# Editing a nanobody against the nuclear hormone receptor nhr-6

The target is nhr-6 from Rhabditida, named by orthology to a C. elegans protein: MFNDRITSGPSGLQSTTASSDPFGEDKLCAVCSDRAVCQHYGARTCEGCKGFFKRTVQKKAQYVCTGNKNCTIDKRFRSRCQYCRFQKCIAVGMVKEGKL

The starting nanobody, numbered sequentially along its chain, is: QVQLQESGGGLVQPGGSLRLSCAASGRISDNYNGSWFRQAPGKEREFVAVAYSGGRGTFYADSVQGRFTVSRDDAKNTVYLQMNSLKPEDTAVYYCAIILLRGQLDYKRYWGQGTQVTVSS

Predicted complex (target, then binder):
């Protein structure tokens, strides 16, 4: 059973309800609400946000928001603003060296 | 060095409300994100809510959206979490975190000691 350790974040898990459902609602990426089966860098995140965070920190990338630094980040629009996506990574507790 | 103290936890029946406070010691700049996390027994710590610096708004975990409200009072160096319509699944130790922002990759995170919230009938 590839239950809680599968690192793939397939698109298509759609839920607008609270994530208290043991089948899927608890397994949403804290950054973009894509499917996320485990924690990465200290927060439950999908493979896309894991990779994005890793690349940002490794390359010391600097991003600029063309809006008001409060862009909506979800599975459909997470690539629209790298600045806001990274700010959400930080806000939800992601750290390169892991733990609190 | 910033120290954080949470307060306002307790025992409450389902459907009830609590307001958590997180007071920061000393003077800090206003350029910070104030956030809340929680950890239930046997589970990993999870994000709950954040109030961004500069009035840039708030963001909530899907499980609490519409029920919880995070806010800041910068004059008191305090972050709040108003929790309404509480459910047994909200039972956890709630932790305050403040993230001081000095640059995109130059930030410092501070954690409180936690306050217990128990929701049971």
């Amino acid at each position: 059973m590839f239950n809680d350790r599968i690192t793939s974040g397939p698109s298509g898990l759609q839920s607008t309800t609270a994530s208290s459902d043991p089948f899927g609602e608890d397994k949403l990426c804290a950054v973009c609400s894509d499917r996320a089966v485990c924690q990465h860098y200290g927060a439950r995140t999908c493979e896309g946000c894991k990779g994005f965070f890793k690349r940002t920190v490794q390359k010391k990338a600097q991003y600029v928001c063309t809006g008001n630094k409060n862009c909506t980040i979800d599975k459909r629009f997470r690539s629209r603003c790298q600045y806001c996506r990274f700010q959400k990574c930080i806000a939800v507790g992601m750290v390169k060296e892991g733990k609190l | 060095q910033v120290q954080l103290q949470e307060s306002g936890g307790g025992l409450v029946q389902p459907g009830g409300s609590l307001r958590l406070s997180c007071a920061a010691s000393g003077r800090i700049s206003d350029n910070y994100n104030g956030s809340w996390f929680r950890q239930a027994p046997g589970k990993e710590r999870e994000f709950v809510a954040v109030a961004y610096s500069g009035g840039r708004g708030t963001f909530y975990a899907d499980s609490v959206q519409g029920r919880f409200t995070v806010s800041r009072d910068d004059a008191k160096n305090t972050v709040y979490l108003q929790m309404n319509s509480l459910k047994p699944e909200d039972t956890a130790v709630y932790y305050c975190a403040i993230i001081l922002l000095r640059g995109q990759l130059d930030y410092k995170r501070y954690w409180g000691q936690g306050t217990q919230v128990t929701v049971s009938s």

All structures and binding effects here are predicted by computer rather than measured in a laboratory.

## Step 1: p.Arg109His

Binder Arg109, in CDR3, hydrogen-bonds to the backbone of target Ile90. What happens when a compact histidine ring replaces this long, charged side chain?

Prediction: The design ranks higher and becomes the parent sequence. His109 keeps the bond and the pose shifts. Binder Tyr107 gains a hydrogen bond to the target's Met94 backbone, while binder Glu44 loses one to target Gln39. The shorter residue may let CDR3 settle more comfortably.

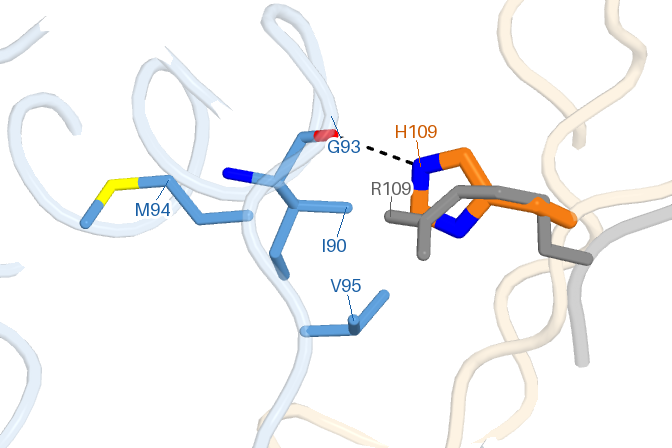
The p.Arg109His edit, with the old side chain gray, the new one orange, and target Ile90, Gly93, Met94 and Val95 blue. These views use one predicted model apiece and draw its polar contacts as dashes; the description keeps to bonds found in a majority of the models.

## Step 2: p.Tyr52Phe, p.Arg56Lys and p.Phe59Lys

In CDR2, Tyr52, Arg56 and Phe59 rest against target Ala91, Lys69 and Lys88, respectively. How do a phenylalanine and two lysines compare?

Prediction: The variant ranks lower and is dropped. Phe52 adds target Lys88, Lys56 adds target Asn70, and Lys59 moves to target Ala30 and Val31. Losing the ring at 59 could be the cost, but the edits cannot be separated.

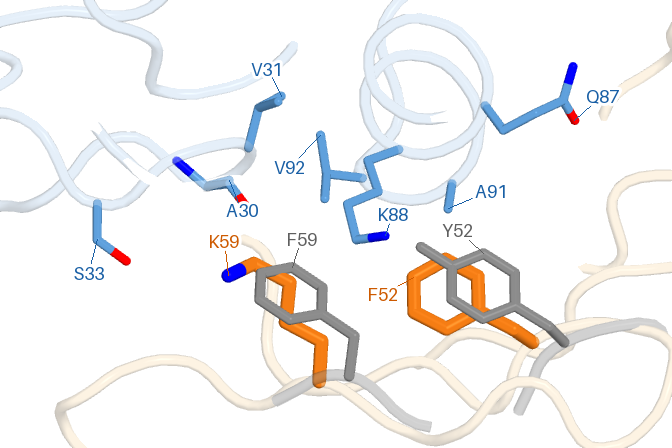
The p.Phe59Lys and p.Tyr52Phe edits beside target Ala30, Val31, Lys88 and Ala91.

## Step 3: p.Arg56Trp

Binder Arg56 lies against target Lys69. Does a broad aromatic ring suit this target loop?

Prediction: Predicted binding is much weaker, so arginine stays. Trp56 spreads across target Asn68, Lys69 and Asn70, and the pose shifts. The rigid ring may gain those neighbors at the expense of the overall fit.

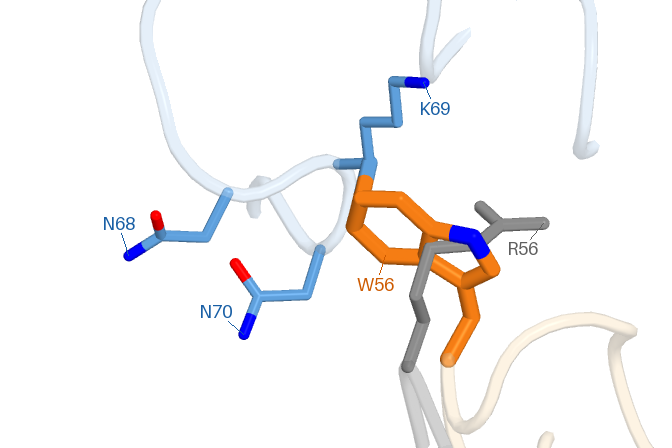
The p.Arg56Trp edit with target Asn68, Lys69 and Asn70.

## Step 4: p.His109Lys

Binder His109 hydrogen-bonds to the target's Ile90 backbone. What does lysine, a flexible, charged donor, do here?

Prediction: It ranks far worse, and histidine remains. In a shifted pose, Lys109 bonds to the target's Gly93 backbone and touches its Val95, while binder Tyr107 loses its bond to target Met94. This spot may prefer a ring to a long cation.

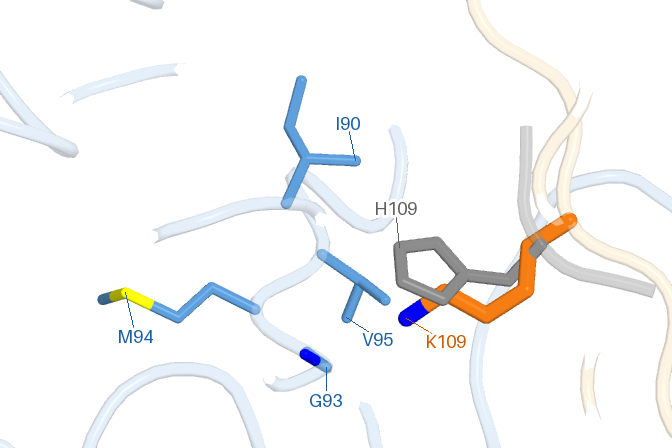
The p.His109Lys edit near target Ile90, Gly93 and Val95, with the old binder overlaid on the new pose.

## Step 5: p.Ser35Val, p.Arg56Lys and p.Ile99Val

Ser35 in CDR1 grazes target Ala91, Arg56 in CDR2 meets target Lys69, and Ile99 in CDR3 sits against target Ile90 and Ala91. What do three modest size changes bring?

Prediction: Predicted binding is reduced, and the parent sequence stands. Val35 and Lys56 behave like their predecessors, but Val99 only brushes target Ile90. Thinner hydrophobic packing is a plausible cause, though it is not isolated.

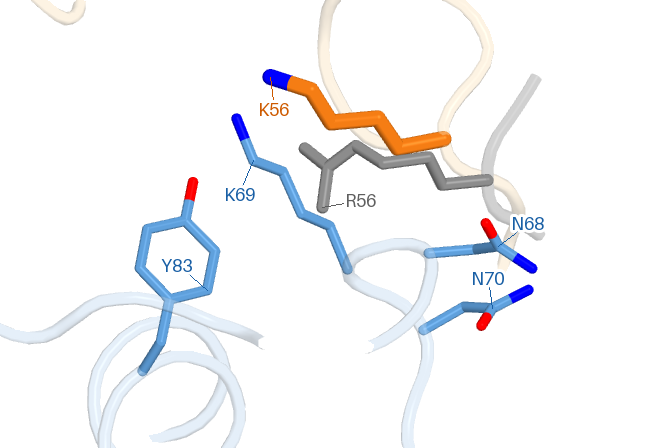
The p.Arg56Lys edit with target Asn68, Lys69, Asn70 and Tyr83.

## Step 6: p.Leu101Phe

Leu101 in CDR3 has no lasting contact with the target. Does a larger hydrophobic side chain make a difference?

Prediction: The ranking is about the same, so leucine is kept. Phe101 reaches target Ile90, binder Glu44 regains its bond to target Gln39, and binder Gln104 trades target Phe86 for Tyr83. Added contact need not bring a predicted gain.

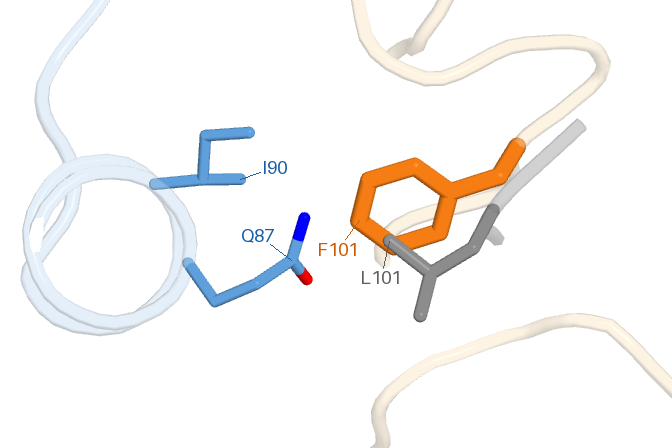
The p.Leu101Phe edit beside target Gln87 and Ile90.

## Step 7: p.Leu105Trp

Leu105 in CDR3 nestles against target Lys60 and Phe86. How does the much bigger tryptophan fare?

Prediction: It ranks worse and is set aside. Trp105 touches the same two residues, so the contacts do not explain the result. Space here may be limited.

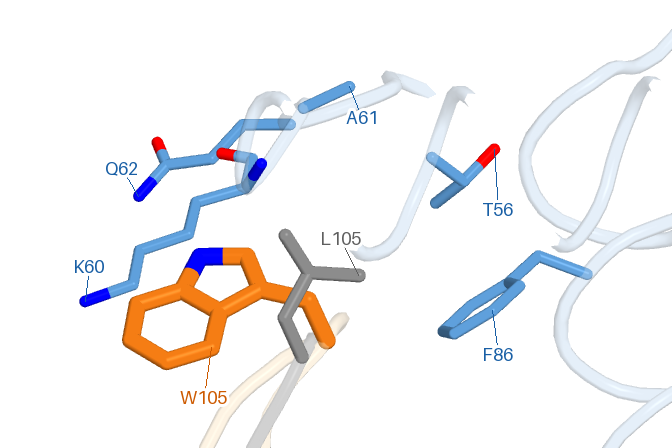
The p.Leu105Trp edit near target Lys60 and Phe86, with the old binder overlaid on the new pose.

## Step 8: p.Val50Phe

Val50 in CDR2 touches Ala91 on a target helix. What follows from putting a ring against this small residue?

Prediction: Predicted binding is essentially unchanged, and valine stays. Phe50 still meets target Ala91, with which binder Ser35 and Phe59 gain contact while binder Phe47 and Tyr52 lose it. The exchanges appear to cancel.

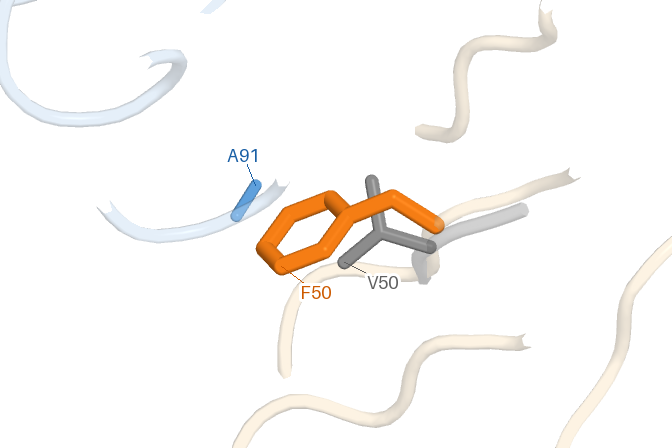
The p.Val50Phe edit with target Ala91.

## Step 9: p.Arg56Gly, p.Gln104Glu and p.Tyr107Arg

Binder Arg56 touches target Lys69. In CDR3, Gln104 contacts target Gln62 and Phe86, and Tyr107 covers target Phe86 and Ile90. They also hydrogen-bond to the target backbone, at Tyr63 and Met94 respectively. What if one side chain goes and two become charged?

Prediction: The variant ranks far lower and is discarded. No reliable binding arrangement emerges, so its contacts are unknown. Placing a charge on the hydrophobic Phe86 and Ile90 patch may be costly, but any of the edits could contribute.

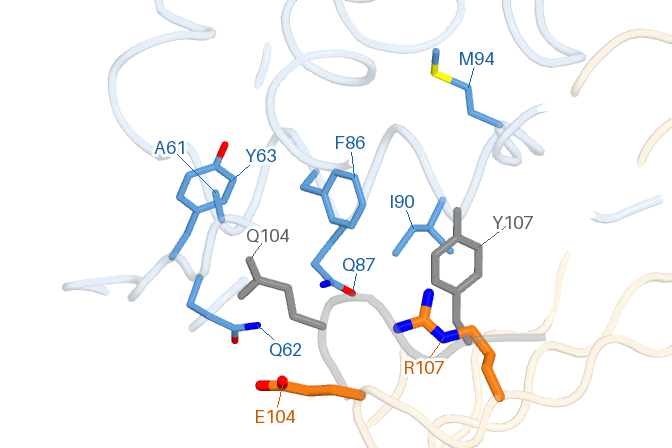
The p.Gln104Glu and p.Tyr107Arg edits overlaid on the earlier pose, with target Tyr63, Phe86, Ile90 and Met94.

## Step 10: p.Phe59Trp

Binder Phe59 leans on target Lys88. How does this part of the helix take a wider ring?

Prediction: Predicted binding is stronger, and the edit joins the parent sequence. Trp59 spans target Lys88, Ala91 and Val92, probably covering more nonpolar surface. Elsewhere, binder Lys43 gains a salt bridge with target Asp26, while binder Tyr52 eases off target Ala91.

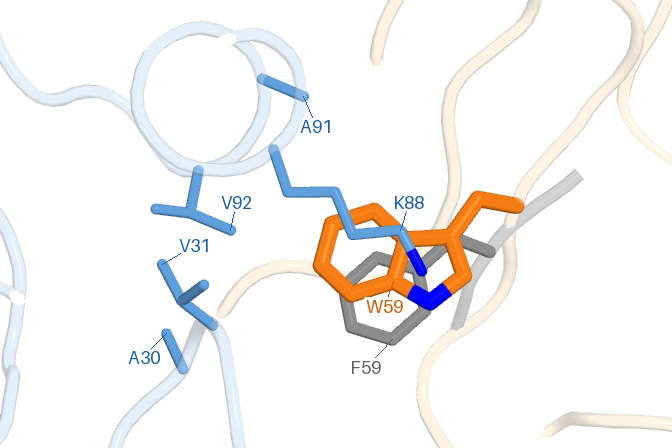
The p.Phe59Trp edit with target Val31, Lys88, Ala91 and Val92.

## Step 11: p.Tyr52Thr, p.Arg56Lys and p.Tyr107His

Binder Tyr52 now skims target Gln87, Lys88 and Ala91, and binder Arg56 meets target Lys69. Binder Tyr107 contacts target Ile90 and Val95 and bonds to the Met94 backbone. What comes of shrinking all three?

Prediction: The design ranks lower and is not kept. The pose shifts, Thr52 has no stable partner, and Lys56 only grazes target Asn68. His107 touches target Phe86 and Ile90 but lacks the Met94 bond, perhaps because it is too short. That loss may be part of the cost.

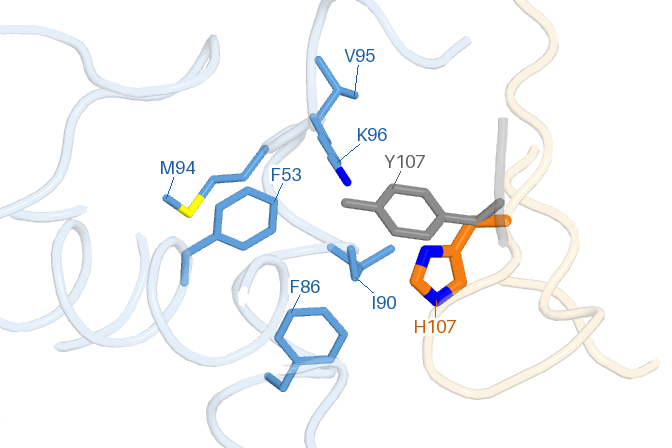
The p.Tyr107His edit among target Phe86, Ile90, Met94 and Val95.

## Step 12: p.Tyr52Phe, p.Leu105Thr and p.His109Phe

Binder Tyr52 skims the target helix. Binder Leu105 touches target Val57, Lys60 and Phe86, with a backbone hydrogen bond to Lys96. Binder His109 contacts target Ile90, Gly93 and Val95 and bonds to the Ile90 backbone. How do two nonpolar rings and a small polar residue compare?

Prediction: Together they rank better and give the new parent sequence. Phe52 settles on target Gln87 and Ala91, and Thr105 meets target Thr56, Lys60 and Phe86. Phe109 keeps histidine's three neighbors without the hydrogen bond, suggesting that ring packing can suffice there. No single edit can take the credit.

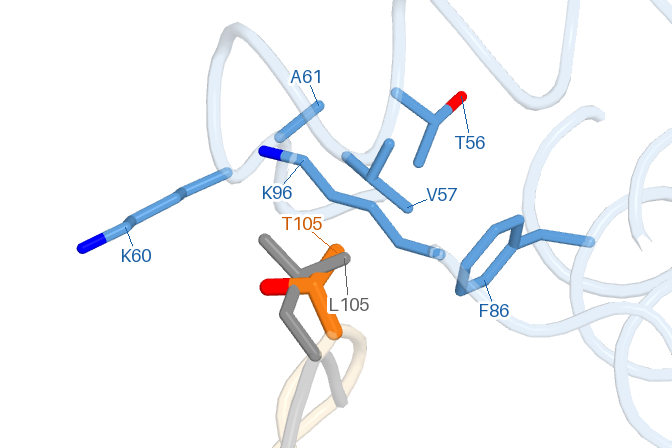
The p.Leu105Thr edit with target Thr56, Val57, Lys60 and Phe86.

## Step 13: p.Ile99Met

Binder Ile99 presses against target Ile90. What changes with a longer, unbranched hydrophobic chain?

Prediction: Predicted binding is weaker, so isoleucine remains. Met99 still touches target Ile90, and the contacts offer no clear explanation. The stiffer, branched isoleucine may simply fit better.

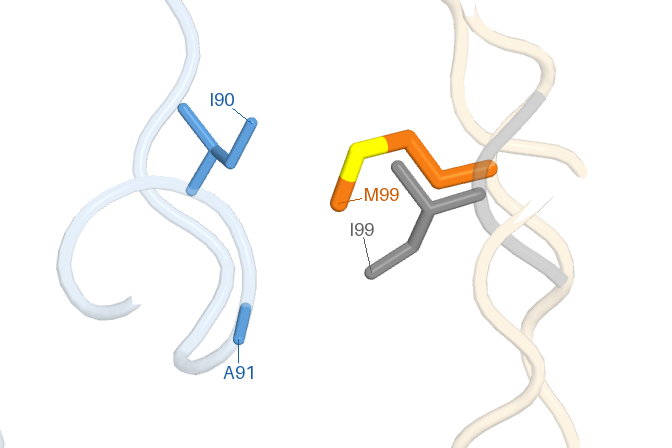
The p.Ile99Met edit beside target Ile90 and Ala91.

## Step 14: p.Ile99Ser, p.Thr105Ser and p.Tyr107Thr

Binder Ile99, Thr105 and Tyr107 together cover target Thr56, Lys60, Phe86 and Ile90, and Tyr107 bonds to the target's Met94 backbone. How does CDR3 do with smaller hydroxyl-bearing residues?

Prediction: The variant ranks far worse and is dropped. It cannot be placed on the target with confidence. The likely reason is that the combined edits strip away much of the loop's hydrophobic surface.

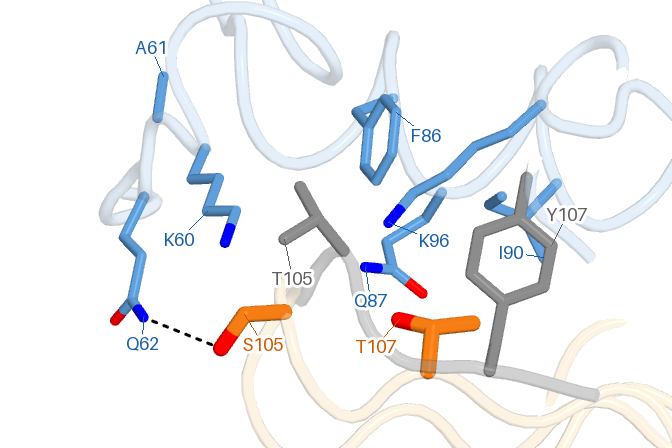
The p.Tyr107Thr and p.Thr105Ser edits with target Lys60, Phe86 and Ile90.

## Step 15: p.Phe52Ala, p.Trp59Tyr and p.Phe109Leu

Binder Phe52 touches target Gln87 and Ala91; binder Trp59 covers target Val31, Lys88, Ala91 and Val92; and binder Phe109 meets target Ile90, Gly93 and Val95. What is the effect of trimming each?

Prediction: Predicted binding is greatly reduced, and the parent sequence stands. In a shifted pose, Ala52 has no steady partner, Tyr59 keeps only target Lys88 and Ala91, and Leu109 only target Val95. The combined loss of aromatic coverage probably matters.

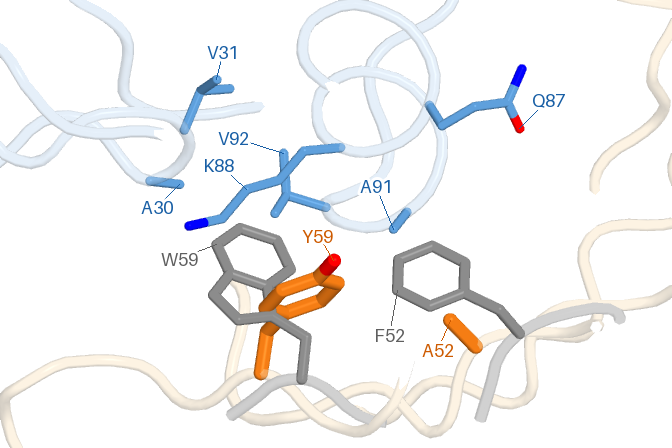
The p.Trp59Tyr and p.Phe52Ala edits near target Gln87, Lys88, Ala91 and Val92.

## Step 16: p.Trp59Gln

Binder Trp59 lies across target Val31, Lys88, Ala91 and Val92. How does a polar amide perform there?

Prediction: It ranks lower, so tryptophan stays. The pose shifts, and Gln59 merely brushes target Lys88. This single edit suggests that the mostly nonpolar patch favors a broad ring.

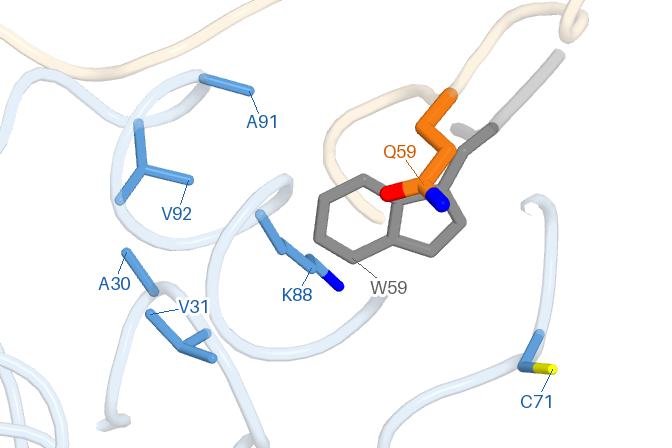
The p.Trp59Gln edit with target Val31, Lys88, Ala91 and Val92.

## The final design

The overall best design comes from step 12 and carries p.Tyr52Phe, p.Phe59Trp, p.Leu105Thr and p.Arg109Phe relative to the start. It ranks far higher than the starting nanobody, and its interface is predicted with confidence.

Its sequence is: QVQLQESGGGLVQPGGSLRLSCAASGRISDNYNGSWFRQAPGKEREFVAVAFSGGRGTWYADSVQGRFTVSRDDAKNTVYLQMNSLKPEDTAVYYCAIILLRGQTDYKFYWGQGTQVTVSS

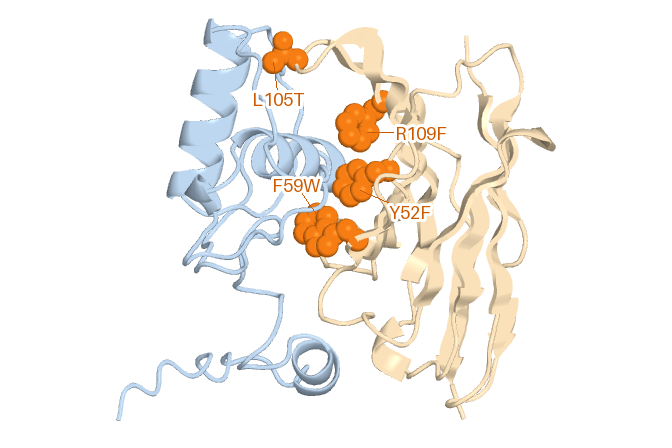
The final complex, with the target pale blue, the binder pale orange, and side chains that differ from the start as orange spheres.

## What this target wants from a binder

The predictions favor hydrophobic coverage of the target from Phe86 to Val95. On the binder, that means tryptophan at 59, isoleucine at 99 and a ring at 109, supported by Phe52, Val50 and the framework's Phe37 and Phe47.

Binder Tyr107 and Gln104 pair packing with hydrogen bonds to the target backbone and look worth keeping, although neither is edited alone. Modest size appears to suit binder position 105, and no variant that replaces binder Arg56 ranks higher.

The predictions disfavor tryptophan at binder positions 56 and 105, lysine at 109, methionine at 99 and flexible polar chains at 59. They also argue against shrinking several of the binder's hydrophobic contact residues at once.